Designing a minibinder for Wag31

The target is the cell wall synthesis protein Wag31 from Actinokineospora.

Target sequence: MTPEEVHAARFSKPAVGRRGYDEDEVDAFLDRVVDALEGRTRLTAAEVHEVSFGKPPIGRRGYYESEVDDFLDRVAAHFAHHPPPPAPSPRPLTDHDIRTARFPPTPFGRRGYDATEVDAFLLKAEEAFRGTVDLTAQDVRDTKFGPSPRLGPGYREADVDAFLEAIATELTRRRT

Starting binder: SDYDSLEEQREGFVELLKEELRKMGREGKSFEEQVAFARKTYEKQVAFLRALGYTYLEEAISLEELIELVKRFIEREAAQ

A model of the two together, with the target as the first chain:
């Protein structure tokens, strides 16, 4: 299995009145396959077996499911015989990760966290990861931020909340 | 999925700015103070977005377009 074979892959449309796999979703996954075959990314046989595709938009028939499935079975067989190097183990979150964290800005008209308050807290969390300040996982989970200023800097709440949970999890792990 | 069209971002920013300018007008802020506030607010937000790798506000409305819109808005509010 080569990148050229993936680029050359062609799939029939299903019979009229049937809807197959969404072409854009299949094409996007095949781009991931090419990247993995070229060694830029990691992809395993298990991940190929686990992929799923939605139906195409109304008015489109998409790709014939059995042809896509047969091709992906060949892709999975390739990665089973030529497994990528072991993925780097997920590593513990570090003070450097906190210092370099970036969050999507809040869209105008949407609720977000005050970016100045988030940045100030993350500076404290960075210090705690260096061992210069005490901070517990519960302290992180209890932290509250004011709303973003209406015309000022704000971060999306979901992305900040996810990162705070990663911090809290790491603080819990560090307790020996 | 999280960012609306450029037009929606432009309208969201402009409408919020107008609300603040109305407040400033009721507080007796001068024409020049209101224009300076609008300029500073836009420049600060563009700088913040650029630091995060986003350009959608400056793509949706330029500083020149914004200042022109703001001056017209303040003048219309003062005439009422």
């Amino acid at each position: 299995m080569t990148p050229e074979e993936v680029h050359a892959a062609r799939f029939s449309k299903p019979a009229v009145g049937r809807r197959g796999y969404d072409e854009d979703e299949v094409d996007a996954f095949l781009d991931r396959v090419v990247d993995a075959l070229e060694g830029r990314t990691r992809l395993t046989a298990a991940e190929v077996h686990e992929v799923s595709f939605g139906k195409p938009p109304i008015g489109r028939r998409g790709y014939y499911e059995s042809e896509v499935d047969d091709f992906l079975d060949r892709v999975a067989a390739h990665f089973a015989h030529h497994p990528p190097p072991p993925a780097p183990s997920p590593r513990p979150l570090t003070d450097h990760d906190i210092r370099t964290a970036r969050f999507p800005p809040t869209p105008f008209g949407r609720r977000g966290y005050d970016a100045t308050e988030v940045d100030a807290f993350l500076l404290k969390a960075e210090e705690a990861f260096r061992g210069t300040v005490d901070l517990t996982a519960q302290d992180v989970r209890d932290t509250k931020f004011g709303p973003s200023p209406r015309l000022g800097p704000g971060y999306r709440e979901a992305d900040v909340d996810a990162f705070l949970e990663a911090i809290a999890t790491e603080l819990t792990r560090r307790r020996t | 999925s999280d960012y609306d069209s450029l037009e929606e971002q432009r309208e969201g920013f402009v409408e919020l700015l107008k609300e603040e300018l109305r407040k400033m007008g009721r507080e007796g802020k001068s024409f020049e103070e209101q224009v300076a506030f609008a300029r500073k607010t836009y420049e600060k937000q563009v700088a913040f977005l650029r630091a995060l790798g986003y350009t959608y506000l400056e793509e949706a409305i330029s500083l020149e377009e914004l200042i022109e819109l703001v001056k017209r808005f303040i003048e219309r509010e003062a005439a009422q």

All structures and binding effects described here were predicted by computation, and none was measured.

1. F48I in the binder was expected to lower affinity for the target sharply. In helix 2, F48 had rested against the target's P105, A115, P153 and Y155, whereas the isoleucine variant could not be placed reliably. A short, branched side chain probably could not cover this hydrophobic patch as the phenyl ring did. The starting design remained the reference, meaning the best design so far.

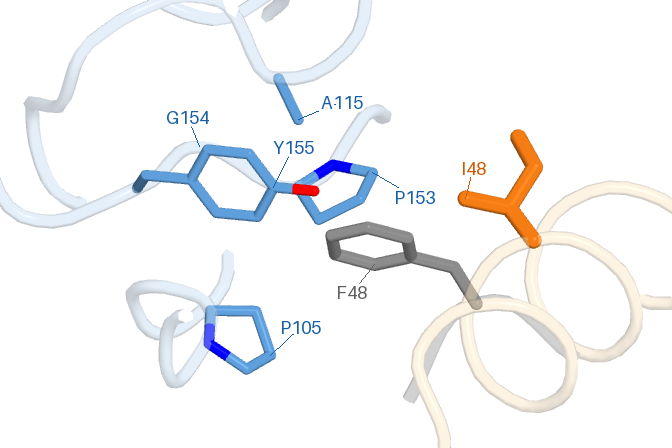
F48I beside target P105, A115, P153 and Y155, with the old side chain gray, the new one orange and target residues blue. Throughout, dashed lines are the polar contacts of just the one model drawn; some don't hold up in repeat predictions, and the text doesn't count them.

2. In the presence of L16A, predicted binding appeared enhanced. This helix 1 position touched the target's R150 and L151 both before and after the replacement, so the contacts alone did not explain the gain. Leucine may simply have been bulkier than the spot required. The variant became the reference.

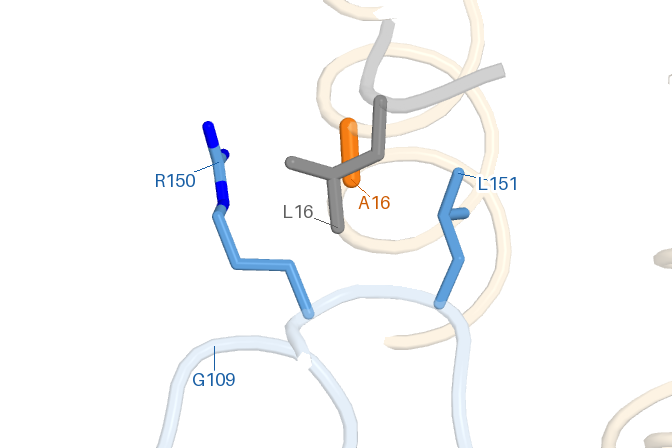
L16A with target G109, R150 and L151.

3. The thing to know about D2S/L17E/E19Q is that it weakened the modelled interaction. Binder D2 gave up salt bridges to the target's R110 and R156, E19 gave up one to R150, and Y3 lost a backbone hydrogen bond with P105. E17 still met target L151, but put a charge against a hydrophobic side chain. Any of these could have hurt, and none was carried forward.

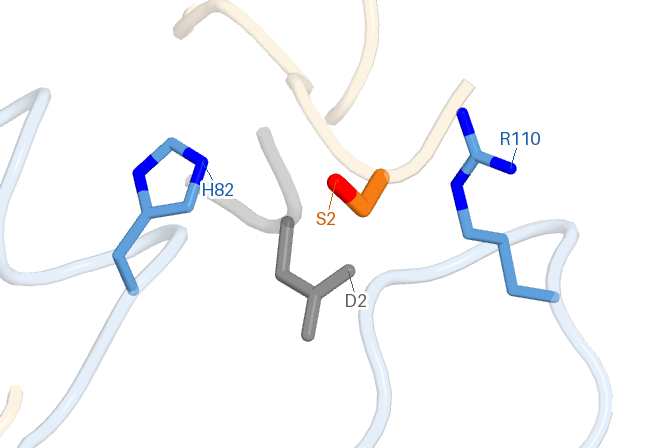
D2S near target H82 and R110, with the old binder laid onto the new pose.

4. Next to the reference, the Q9L/Q45V variant was predicted to bind far worse, and it yielded no trustworthy complex. Binder Q9 had touched the target's P107 and hydrogen-bonded to the F108 backbone, while Q45 had reached F108, L151 and G152. Leucine cannot make that side-chain bond, and valine suits helices poorly, but the two effects could not be separated. Both replacements were dropped.

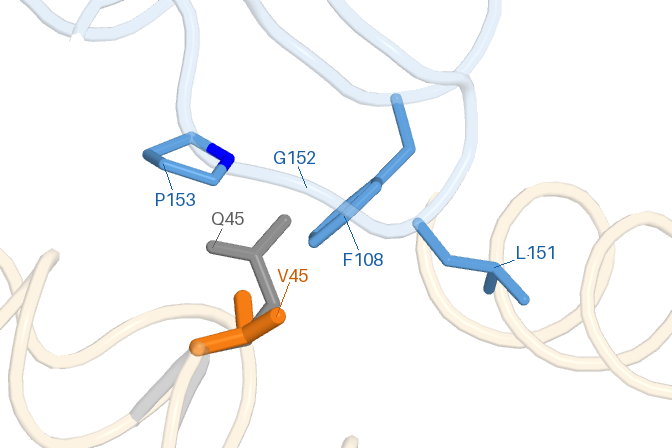
Q45V with target F108, L151, G152 and P153, the variant laid onto the earlier design's pose.

5. Q45A alone was expected to leave affinity about intact. Alanine kept the contact with target F108 but fell short of L151 and G152, and the binder's N-terminal loop lost contacts with P105 and P107. The glutamine was apparently dispensable, which suggested that its absence alone had not caused the drop in variant 4. The reference kept Q45.

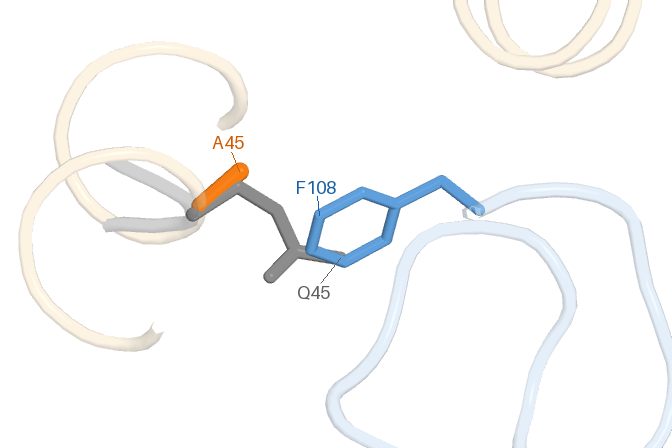
Q45A beside target F108, with the old binder laid onto the new pose.

6. With A16N, predicted binding appeared unaffected. Asparagine stayed against the target's R150 and L151 and added hydrogen bonding to the side chain and backbone of R150. Such bonds replace ones to water, which may be why they brought no net benefit. A16 was retained.

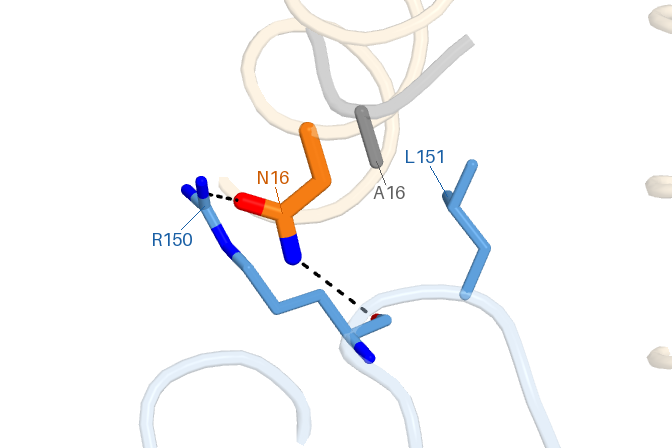
A16N with target R150 and L151.

7. The point about G12A is that it strengthened the modelled interaction. Glycine in helix 1 had only grazed the target's F108, whereas the new methyl group sat against it. Binder Q9 also gained contact with F108 and Y54 with P83, although the N-terminal loop lost contacts with P105 and P107. Alanine plausibly filled a small gap and steadied the helix. This became the reference.

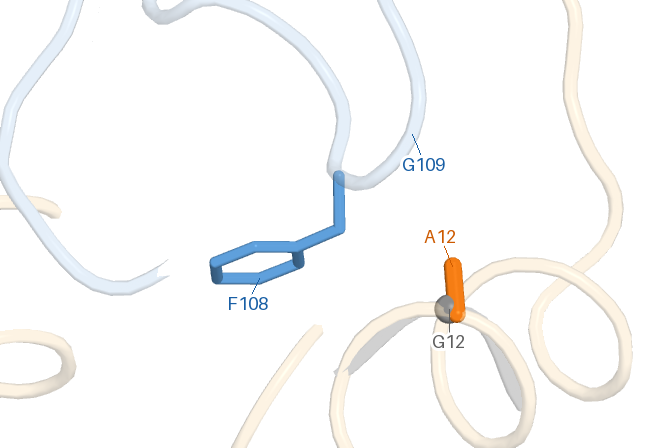
G12A with target F108 and G109, the old binder laid onto the new pose.

8. Compared with that reference, the D4A/L49Q/Y56W variant was predicted to bind better, in a shifted position. In helix 3, Y56 had touched the target's H81 and F108, while W56 lay against P105 and P107, and aromatic rings pair well with prolines. Q49 kept P105 but let go of F108. A4 still touched target R110, with binder E8 now supplying the salt bridge that D4 had made. No single replacement could be credited, and all three were carried forward.

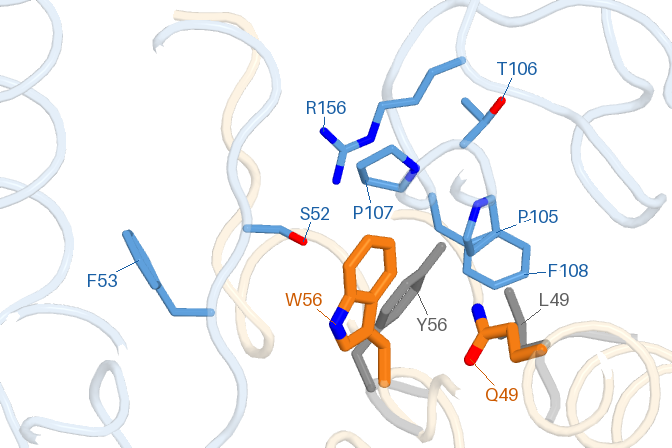
Y56W and L49Q near target P105, P107 and F108, with the old binder laid onto the new pose.

9. Q45Y/F48Y was expected to lower affinity greatly. Y45 kept the glutamine's partners and added a hydrogen bond to the target's G152 backbone. Y48 bonded to the G154 backbone and touched P105, but left A115 and Y155. Meanwhile, binder L17 and T41 lost target L151, and L52 lost Y155. The added bulk may have pried these hydrophobic surfaces apart, though either tyrosine could have been responsible. Neither was kept.

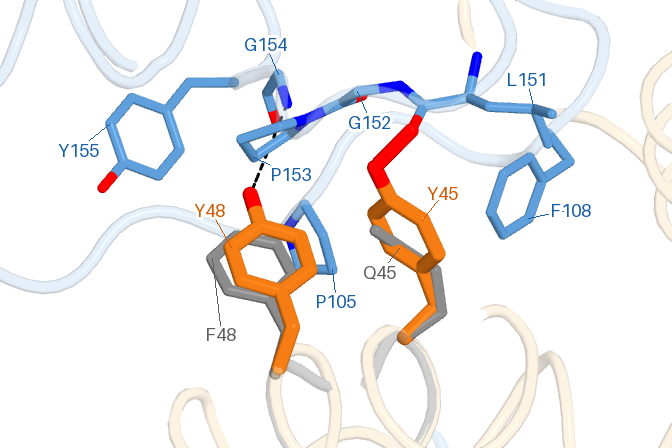
Q45Y and F48Y with target P105, F108, L151, G152, G154 and Y155, the old binder laid onto the new pose.

10. In the presence of E19D/W56Y, predicted binding appeared essentially unchanged. The shorter D19 still formed a salt bridge with target R150. Y56 held P105 but not P107, and binder Q9 lost its bond to the F108 backbone. Unless opposing effects cancelled, either acid served at 19 and either ring at 56. The reference stayed as it was.

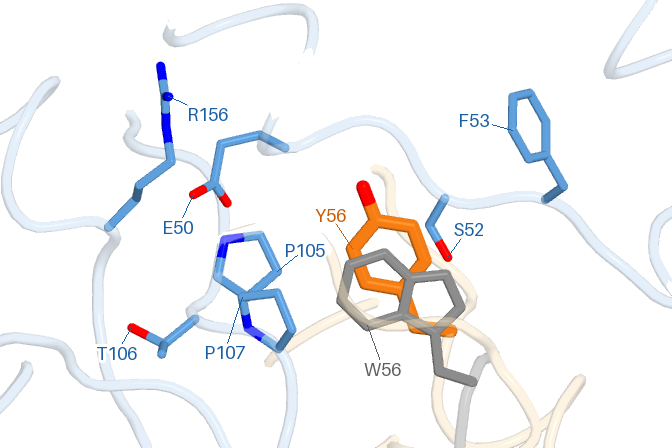
W56Y near target P105, T106 and P107.

11. What matters about L6I/A51Q/A60F is that it weakened the modelled interaction. Position 6 had no lasting target contact with either side chain. The backbone of binder A51 had hydrogen-bonded to target R102, which Q51 only brushed. F60 reached target F108, but binder Q45 lost G152. The lost bond or crowding by the new ring might explain the result, and the set was discarded.

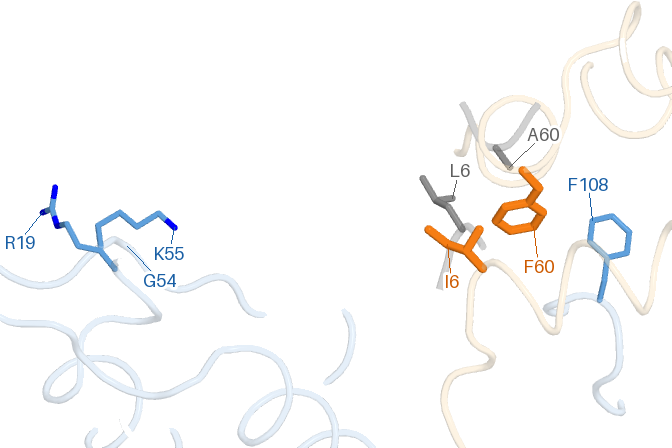
L6I and A60F with target R19, G54, K55 and F108.

12. Against the reference, the F48N variant was predicted to bind worse. Phenylalanine had covered the target's A115, P153, G154 and Y155, while asparagine made only glancing contact with P153. Binder Q49 also lost P105, L52 lost Y155, and Q9 lost its bond to the F108 backbone. As with isoleucine, removing the ring seemed to unsettle the wider interface, so F48 stayed.

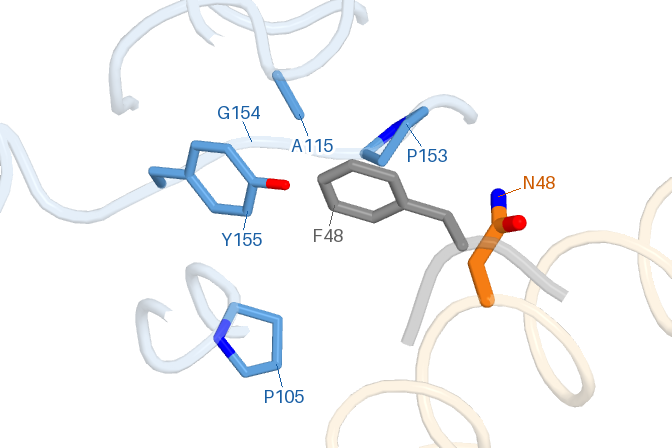
F48N with target P105, A115, P153, G154 and Y155.

13. E15D was expected to leave affinity roughly intact. Both acids sat at the edge of the interface, scarcely reaching target R150, so little was at stake. Elsewhere, binder Y3 gained contact with target H78 and W56 bonded to the H81 backbone, without evident benefit. The replacement was not adopted.

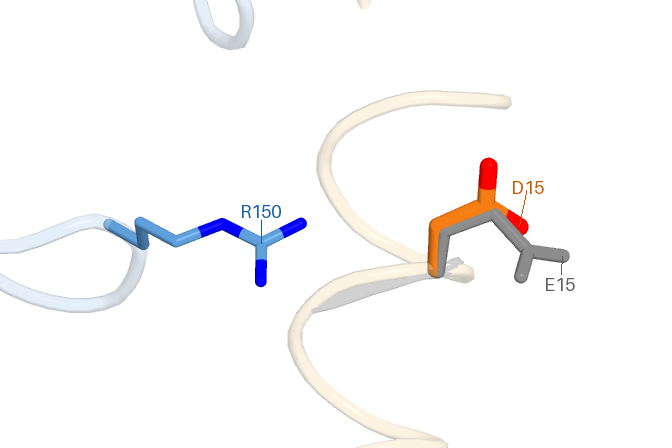
E15D near target R150, with the old binder laid onto the new pose.

14. With E19D/Q45M, predicted binding appeared enhanced. D19 preserved the salt bridge to target R150. M45 gave up glutamine's hydrogen bond to the L151 backbone, but kept F108, L151 and G152 and extended to P153. A flexible, nonpolar chain plausibly suited this surface. Since E19D had appeared in a neutral pair in variant 10, methionine was the likelier contributor, though it was never tried alone. Both entered the reference.

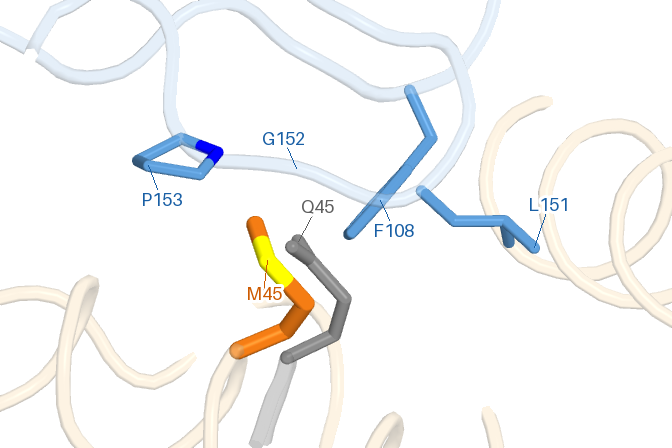
Q45M with target F108, L151, G152 and P153.

15. The thing to note about Y3K/Q49I is that it weakened the modelled interaction. The backbone of binder Y3 had hydrogen-bonded to target R110, while K3 found no stable partner, perhaps repelled by the arginine. I49 added F108 to its P105 contact, but the binder moved, with Q9 losing its packing against F108 and F48 losing P105. The cause could not be assigned to either replacement, and both were dropped.

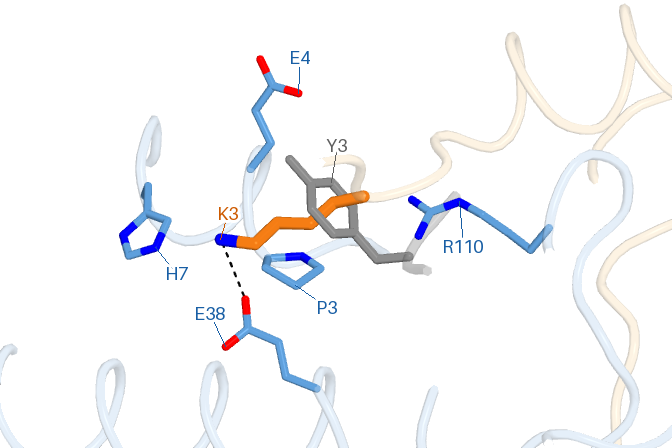
Y3K with target P3, E4, H7, E38 and R110, the old binder laid onto the new pose.

The best design overall was variant 14, carrying D4A/G12A/L16A/E19D/Q45M/L49Q/Y56W. It was predicted to bind far better than the starting design, with a confidently modelled interface.

Final binder: SDYASLEEQREAFVEALKDELRKMGREGKSFEEQVAFARKTYEKMVAFQRALGYTWLEEAISLEELIELVKRFIEREAAQ

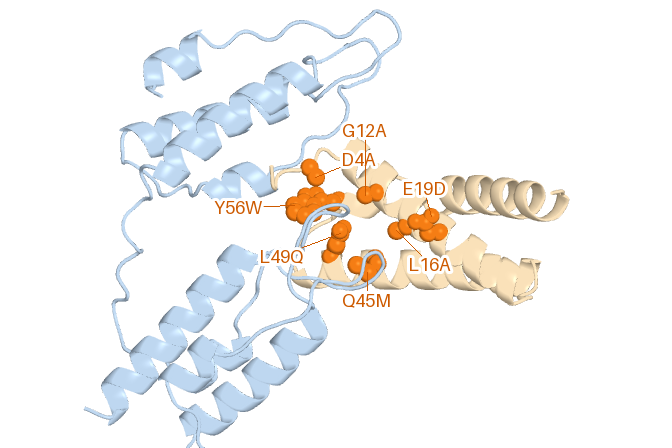
The whole final complex, with the target pale blue, the binder pale orange and side chains that differ from the start as orange spheres.

The predictions favored a hydrophobic face spanning two target loops, one around P105 and F108 and the other from R150 to Y155. Phenylalanine at binder position 48 anchored it, and every variant that replaced it fared worse. Binder F13 and M45 each bridged target F108 and L151, with L17, F37 and T41 also meeting L151 and L57 meeting F108. L52, Y54 and an aromatic residue at 56 covered the area around target P105.

The models preferred alanine to glycine at binder position 12, and a compact residue, alanine or asparagine, at 16. Around the rim, the favored design kept acids at 8 and 19 facing target R110 and R150, along with Q9 against the F108 backbone and A51 near R102. The changes to avoid, by these predictions, were losing the phenylalanine at 48 and, less certainly because they came in combinations, stripping the rim's salt bridges or adding bulky rings at 45 or 60. Extra hydrogen bonds alone were no sign of better predicted binding.